# A nanobody against a ketosteroid isomerase-related protein

How do you get a grip on a loop rich in proline and glycine? Proline has no backbone NH to donate and glycine has no side chain, so a partner is left mostly with ring surfaces and exposed backbone. Add charged residues nearby, and you have the problem posed by our site on a ketosteroid isomerase-related protein from Actinomycetota.

Here is the target: MPAQTSVEKVRSYYTCVDKGDVPGLLALFAPDAVYHRPGYPPMNGRTELSRFYRGDRVIETGGHTLNSVTADDGGVAVQGTFAGVLKDGCEVSLRFADFFAFTDDGLFARRDTFFFSPMV

And here is the starting binder, a nanobody of 117 residues: EVQLVESGGGLVQPGGSLTLSCAASGFTVSTYIMAWYRQAPGKKRELVAFISINGRISYMDSVKGRFTISRDNAKNSVYLQMNSLRAEDTAVYYCAAYDMVTHRESWGQGTLVTVSS

The predicted pose of the binder on its target:
Amino acid sequence: MPAQTSVEKVRSYYTCVDKGDVPGLLALFAPDAVYHRPGYPPMNGRTELSRFYRGDRVIETGGHTLNSVTADDGGVAVQGTFAGVLKDGCEVSLRFADFFAFTDDGLFARRDTFFFSPMV
Amino acid sequence: EVQLVESGGGLVQPGGSLTLSCAASGFTVSTYIMAWYRQAPGKKRELVAFISINGRISYMDSVKGRFTISRDNAKNSVYLQMNSLRAEDTAVYYCAAYDMVTHRESWGQGTLVTVSS
């Protein structure tokens, strides 16, 4: 089988998370990966990532649309939109960006999430 | 300089209660994500609870309904009320603060909680 590219792994992440396939998405992360998400302390390692995806994540259902995916030697950057329903029943629609860095073995070493929001 | 000082740890019987305090200086607790972690001997440090700048609160599953995190902006402090304590809650508890802009982390030195009959 051909090796999965960095872009293909990032697309697989969004497929897994939209389906609620937590074991699948965790397998894409390195064991010591770090996720930085607005409103959360840094999530270090698969155990804290699992806690987030199995519980702390406030999204009940939804889907990501990837509008731009750009890759270089530094990793993969995504711009997209998300539409869904939160666990409290609120509907959300937002623009997001994600930046993925990789280990030498091709796993996510880091994910940084940004939301498009008027701050200043 | 940013500092976090934990207090309130001690020896308690199973079923008992303790309140941990984290006094902050060098920043305002309402502008950071404030968290409690714990580390038992031979275990990895684990996230117990956090309170976000917008007031969102999260607990690890094993402490939900027993522990309450709170923030007192006037005293620039964060608390962890621990009720119905169990032997598995025995650990050193750490207060942590996260700056969302710089990703800077700050940690206290920890306070020991021992739950033993």

Numbering runs sequentially along each chain and follows no antibody scheme. Every structure and every change in binding was computed, not measured. Each variant was compared with the best design up to that point, which I'll call the reference.

## The CDRs along the target's P38–P42 loop

Let's begin in CDR2. Predicted binding after R56->W was far worse than that of the starting design. The binder's arginine had lain against target Y40 and hydrogen-bonded to it, whereas with tryptophan the binder could not be placed reliably. A rigid indole presumably could not follow the path of a long, flexible side chain with a polar tip.

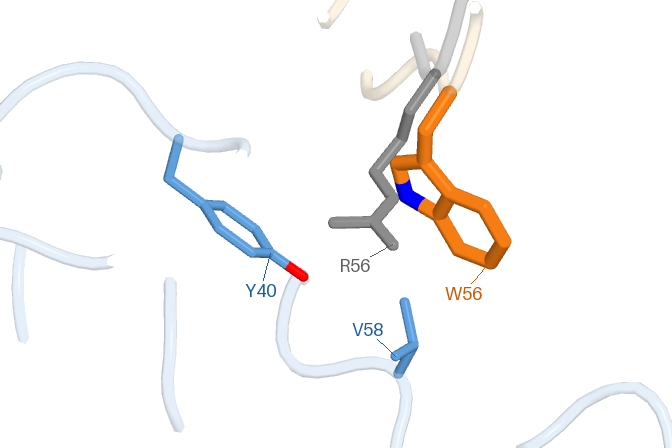
R56->W near target Y40 and V58, with the old side chain in gray, the new one in orange and target residues in blue. Each close-up shows one of several predicted models, with close polar atoms joined by dashes; only those that persist from model to model count as bonds in the text.

Next came F50->P, also in CDR2, and the predicted call was a large loss of binding. The phenylalanine had rested on the rings of target Y40 and P41, and the variant gave no trustworthy pose. Proline took away that aromatic surface, and it may also have distorted the binder's strand.

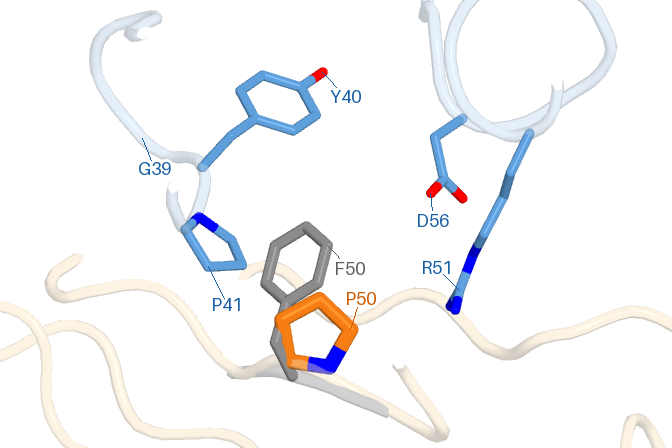
F50->P laid onto the earlier design's pose, beside target G39, Y40, P41, R51 and D56.

When the binder carried Y98->L in CDR3, its predicted affinity fell. The tyrosine had covered target P41 and P42, and with leucine the docking became uncertain. Aromatic faces pair well with proline rings, so I'd infer that being hydrophobic was not enough here.

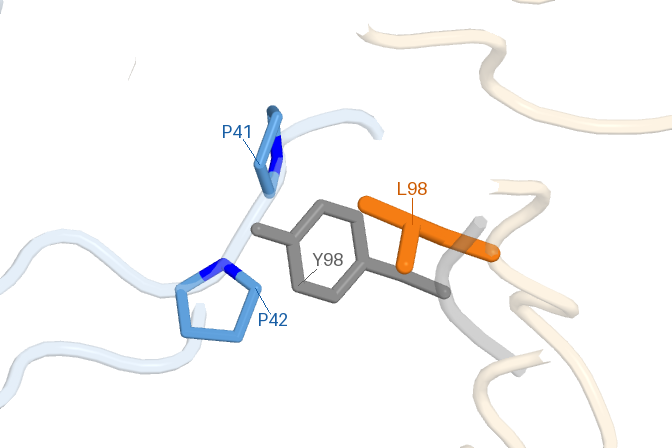
Y98->L beside target P41 and P42.

The computed affinity conferred by I33->E, in CDR1, trailed that of the reference by a wide margin. Isoleucine had fitted against target G39, Y40 and P41, while the glutamate variant found no dependable arrangement. Burying a carboxylate costs it its water, and this stretch of loop had no positive charge with which to compensate.

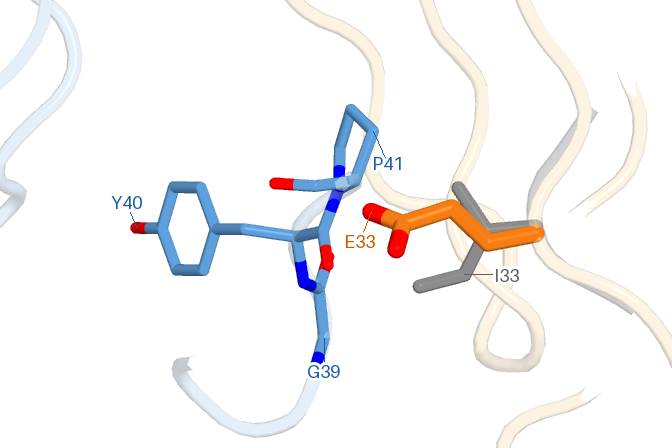
I33->E overlaid on the earlier design's pose, with target G39, Y40 and P41.

The M100->D variant, in CDR3, was predicted to be the stronger binder and became the reference. Methionine had simply leaned on target P38. Aspartate kept that contact and added a hydrogen bond to the backbone of target G39. Notice that a glycine can be recognized even without a side chain, because a short polar group can reach its main chain. That bond was the likely source of the gain.

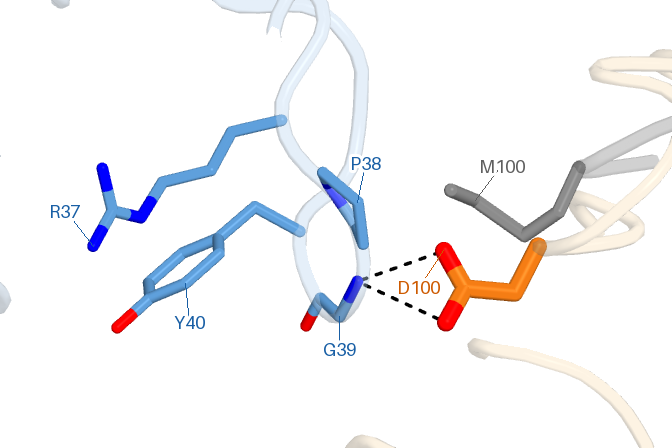
M100->D with target R37, P38, G39 and Y40.

Carrying F50->N, the binder was expected to attach far less firmly. Once again the phenyl ring that had met target Y40 and P41 was gone, and no convincing complex emerged. Asparagine doesn't constrain a backbone as proline does, so the simplest explanation for both results was the missing nonpolar ring.

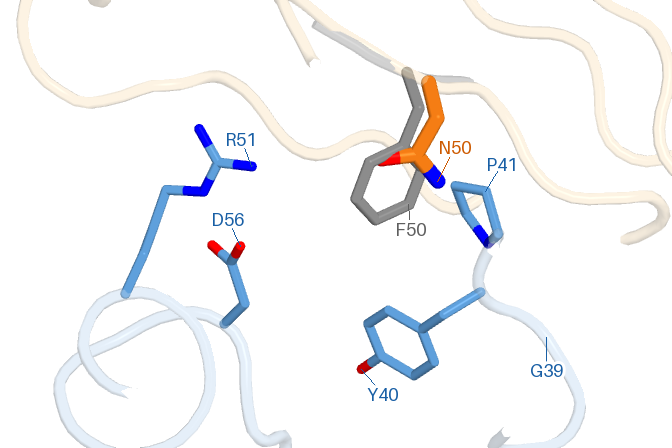
F50->N among target G39, Y40, P41, R51 and D56.

## The loop and its flanks at target R51, D56 and M119

Modelled binding after S58->G, in CDR2, was worse than that of the reference. The serine had hydrogen-bonded to target R51 and D56, but glycine held no lasting contact. A small hydroxyl can both donate and accept, which plausibly suited it to a spot between opposite charges.

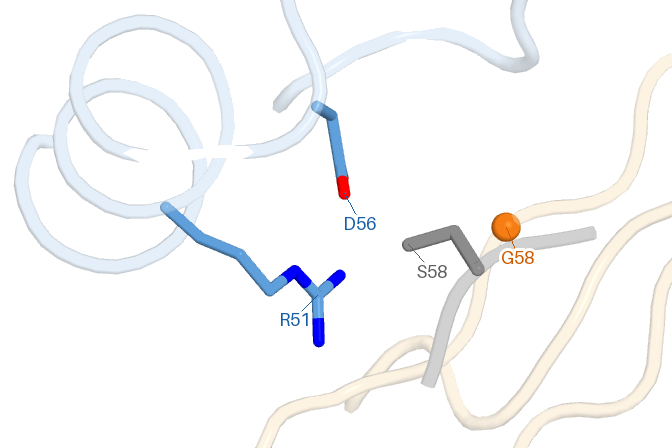
S58->G near target R51 and D56.

For V101->L in CDR3, the predicted call was essentially no change, so valine stayed. Valine had made no consistent contact, and the longer leucine reached target M119. You might have expected that to help, but a new contact need not bring a net gain.

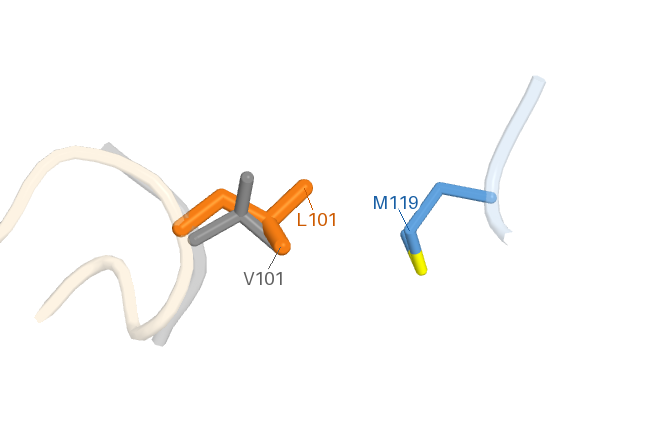
V101->L next to target M119.

When the binder carried Y98->R, its computed affinity fell steeply. Tyrosine's fit over target P41 and P42 gave way to an unresolved pose. Like leucine, arginine lacked the aromatic ring, and it also brought a charge to a nonpolar surface, which may explain why it fared worse still.

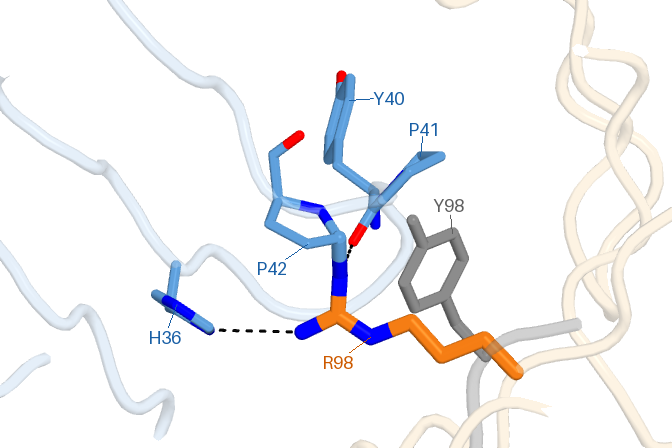
Y98->R with target H36, Y40, P41 and P42.

The predicted affinity with D100->V trailed that of the reference. Aspartate had touched target P38 and bonded to the G39 backbone, and valine maintained neither interaction. Its side chain is similar in size but cannot hydrogen-bond, which supported the idea that the polar group mattered.

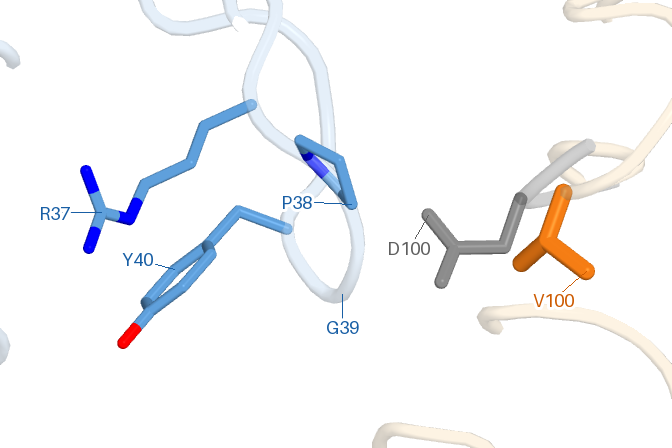
D100->V alongside target R37, P38, G39 and Y40.

The S52->L variant, in CDR2, was modelled as the stronger binder and took over as the reference, with D100 retained. Serine had only grazed target G39, whereas leucine settled against target Y40. The neighbours adjusted too. Binder R56 stopped resting on Y40 and gained a hydrogen bond to the backbone of target D56, while the binder's framework residue L47 picked up contact with target E48. The benefit could have come from nonpolar cover for the tyrosine ring, from these adjustments, or from both.

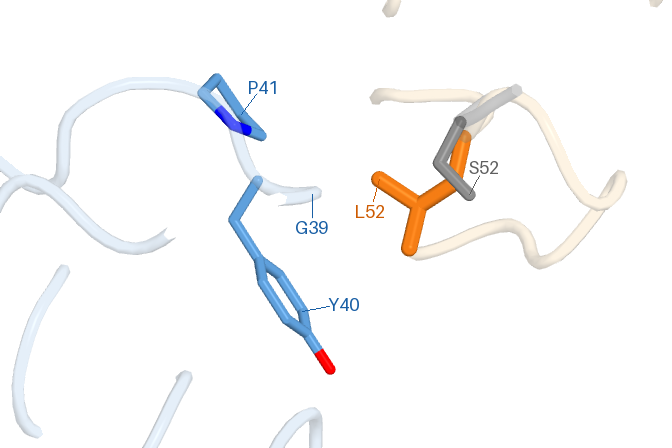
S52->L beside target G39, Y40 and P41.

Carrying I33->T, the binder was predicted to hold on less firmly. Isoleucine had spanned target G39, Y40 and P41. Threonine kept P41 and hydrogen-bonded to the G39 backbone, and binder L47 also reached P41, but position 33 no longer met Y40. Apparently a hydrogen bond did not repay the loss of nonpolar surface here.

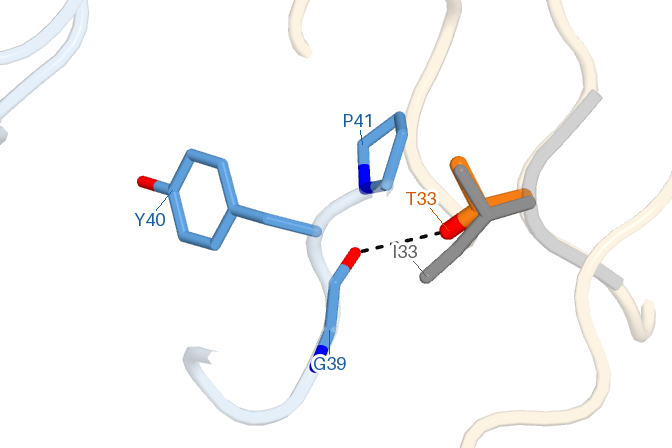
I33->T facing target G39, Y40 and P41.

Computed binding after V101->P was better than that of the reference, so proline was carried forward with L52 and D100. By this stage valine was already touching target M119, and proline did the same. The difference appeared nearby, where binder H103 gained contact with target P42. Proline restricts the backbone, so my reading is that it held CDR3 in a useful shape, which leucine would not have done.

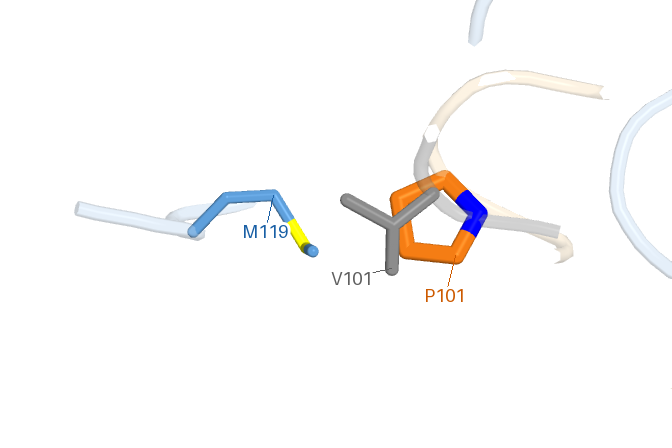
V101->P near target M119.

## CDR1 and CDR2 around target Y40 and D56

Then came R56->Y, and the predicted call was about the same binding, so arginine remained. It had been hydrogen-bonding to target Y40 and the backbone of target D56 while lying against target V58. Tyrosine instead nestled against D56 and hydrogen-bonded to it. The exchange seemed an even one, perhaps because tyrosine, unlike tryptophan, carries its donor at the very tip.

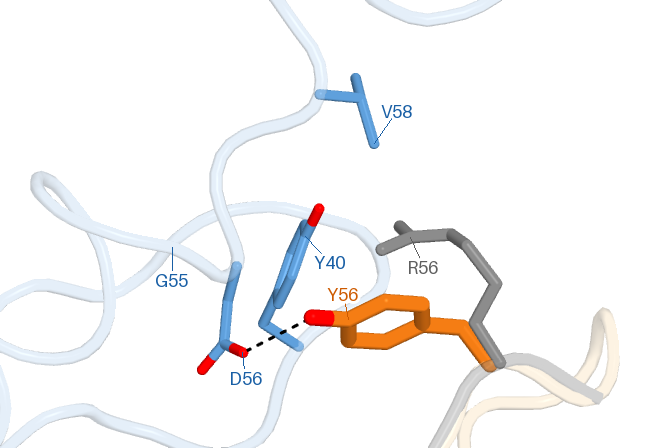
Binder R56->Y with target Y40, G55, D56 and V58.

When the binder carried R56->E instead, its expected affinity dropped. Glutamate gave up arginine's contacts with target Y40, D56 and V58 and formed nothing stable in their place. It is shorter and has no side-chain donor, and its charge may have been repelled by target D56.

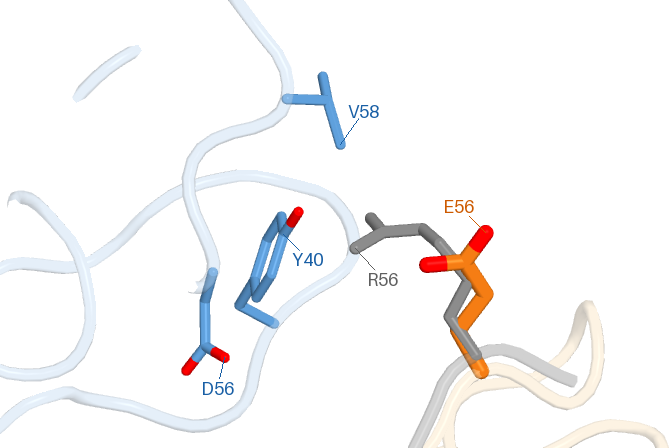
Binder R56->E near target Y40, D56 and V58.

The modelled affinity conferred by I33->M fell short of the reference. Methionine met target G39, Y40 and P41 just as isoleucine had, so the local contacts did not explain the result. Binder H103 did lose touch with target P42, hinting that the substitution disturbed the fit farther along the loop.

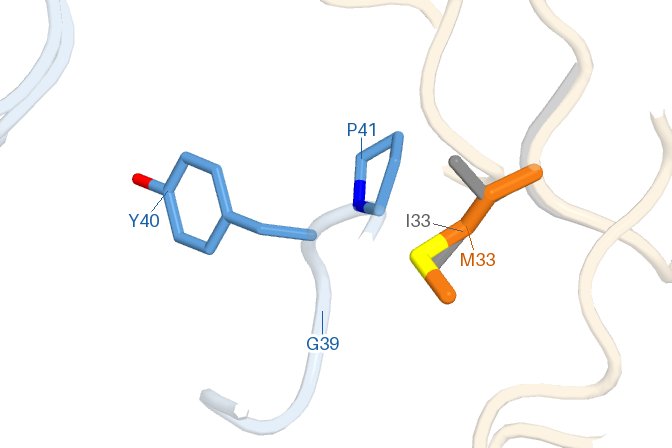
I33->M alongside target G39, Y40 and P41.

The S58->Q variant was predicted to be by far the weaker binder. Serine's hydrogen bond to target D56 was reduced to simple contact, and binder L47 no longer rested against target R51. Glutamine is polar too, but it was probably too long for the space. Together with the glycine result, this suggested a need for a small side chain that can still hydrogen-bond.

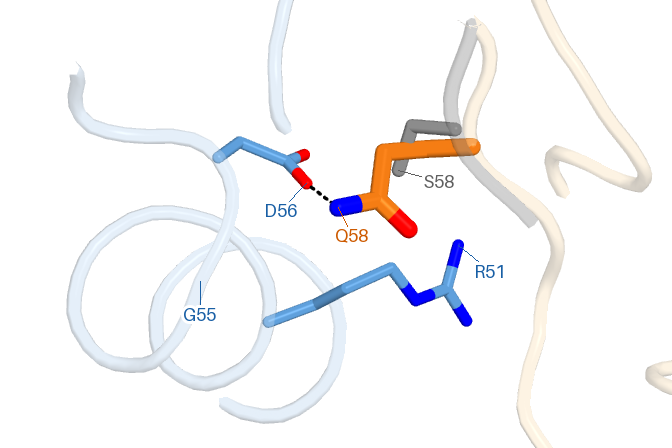
S58->Q with target R51, G55 and D56.

## The backbone at target G39

Carrying L52->N, the binder was expected to attach less firmly. Asparagine traded leucine's contact with target Y40 for a place against G39 and a hydrogen bond to its backbone. Elsewhere, binder L47 exchanged target E48 for P41, binder D100 regained contact with P38, and binder H103 lost P42. As with serine, a polar residue here engaged the glycine, and covering the tyrosine seemed to be worth more.

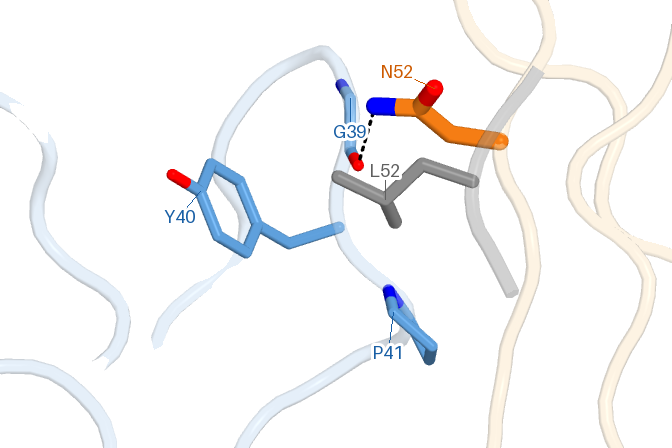
L52->N beside target G39, Y40 and P41.

Predicted binding after D100->M, a return to the starting residue, was worse than that of the reference. The hydrogen bond to the target's G39 backbone disappeared, and methionine found no persistent contact, although binder L47 gained one with target P41. Aspartate's advantage thus held even with L52 and P101 in place.

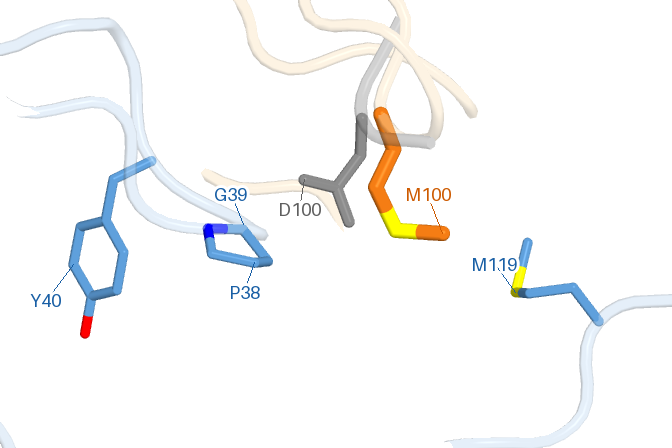
D100->M with target P38, G39, Y40 and M119.

## The interface as a whole

The best design of the series combined S52->L, M100->D and V101->P. Its predicted binding was far better than that of the start, and its interface was modelled with confidence.

Here is its sequence: EVQLVESGGGLVQPGGSLTLSCAASGFTVSTYIMAWYRQAPGKKRELVAFILINGRISYMDSVKGRFTISRDNAKNSVYLQMNSLRAEDTAVYYCAAYDDPTHRESWGQGTLVTVSS

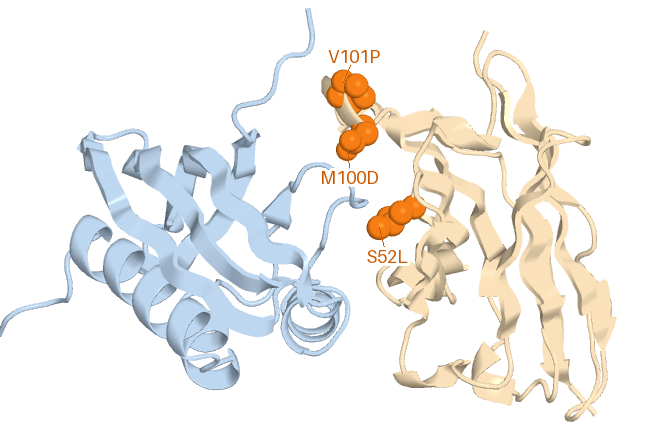
The whole final complex, with the target in pale blue, the binder in pale orange and the side chains that differ from the start as orange spheres.

So what did this target want from a binder? Above all, the predictions favored nonpolar cover for the target's Y40, P41 and P42. On the binder, that meant isoleucine at 33, aromatic rings at 50 and 98, and leucine at 52.

Around that core, they favored well-placed polar groups: aspartate at 100 for the backbone of target G39, a small serine at 58 for target D56, and a far-reaching donor at 56, either arginine or tyrosine. Proline was preferred at 101, possibly for the shape it gave CDR3. Binder L47 met target E48 and R51, and binder H103 met target H36, Y40 and P42, though neither position was varied.

The predictions argued against putting charge into the core, removing its aromatic rings, lengthening or deleting the side chain at 58, and facing target D56 with an acid. They also argued against trading nonpolar contact for a hydrogen bond at 33 or 52. A bond to the target's G39 backbone came with better predicted binding only from position 100, where it left the cover on Y40 intact.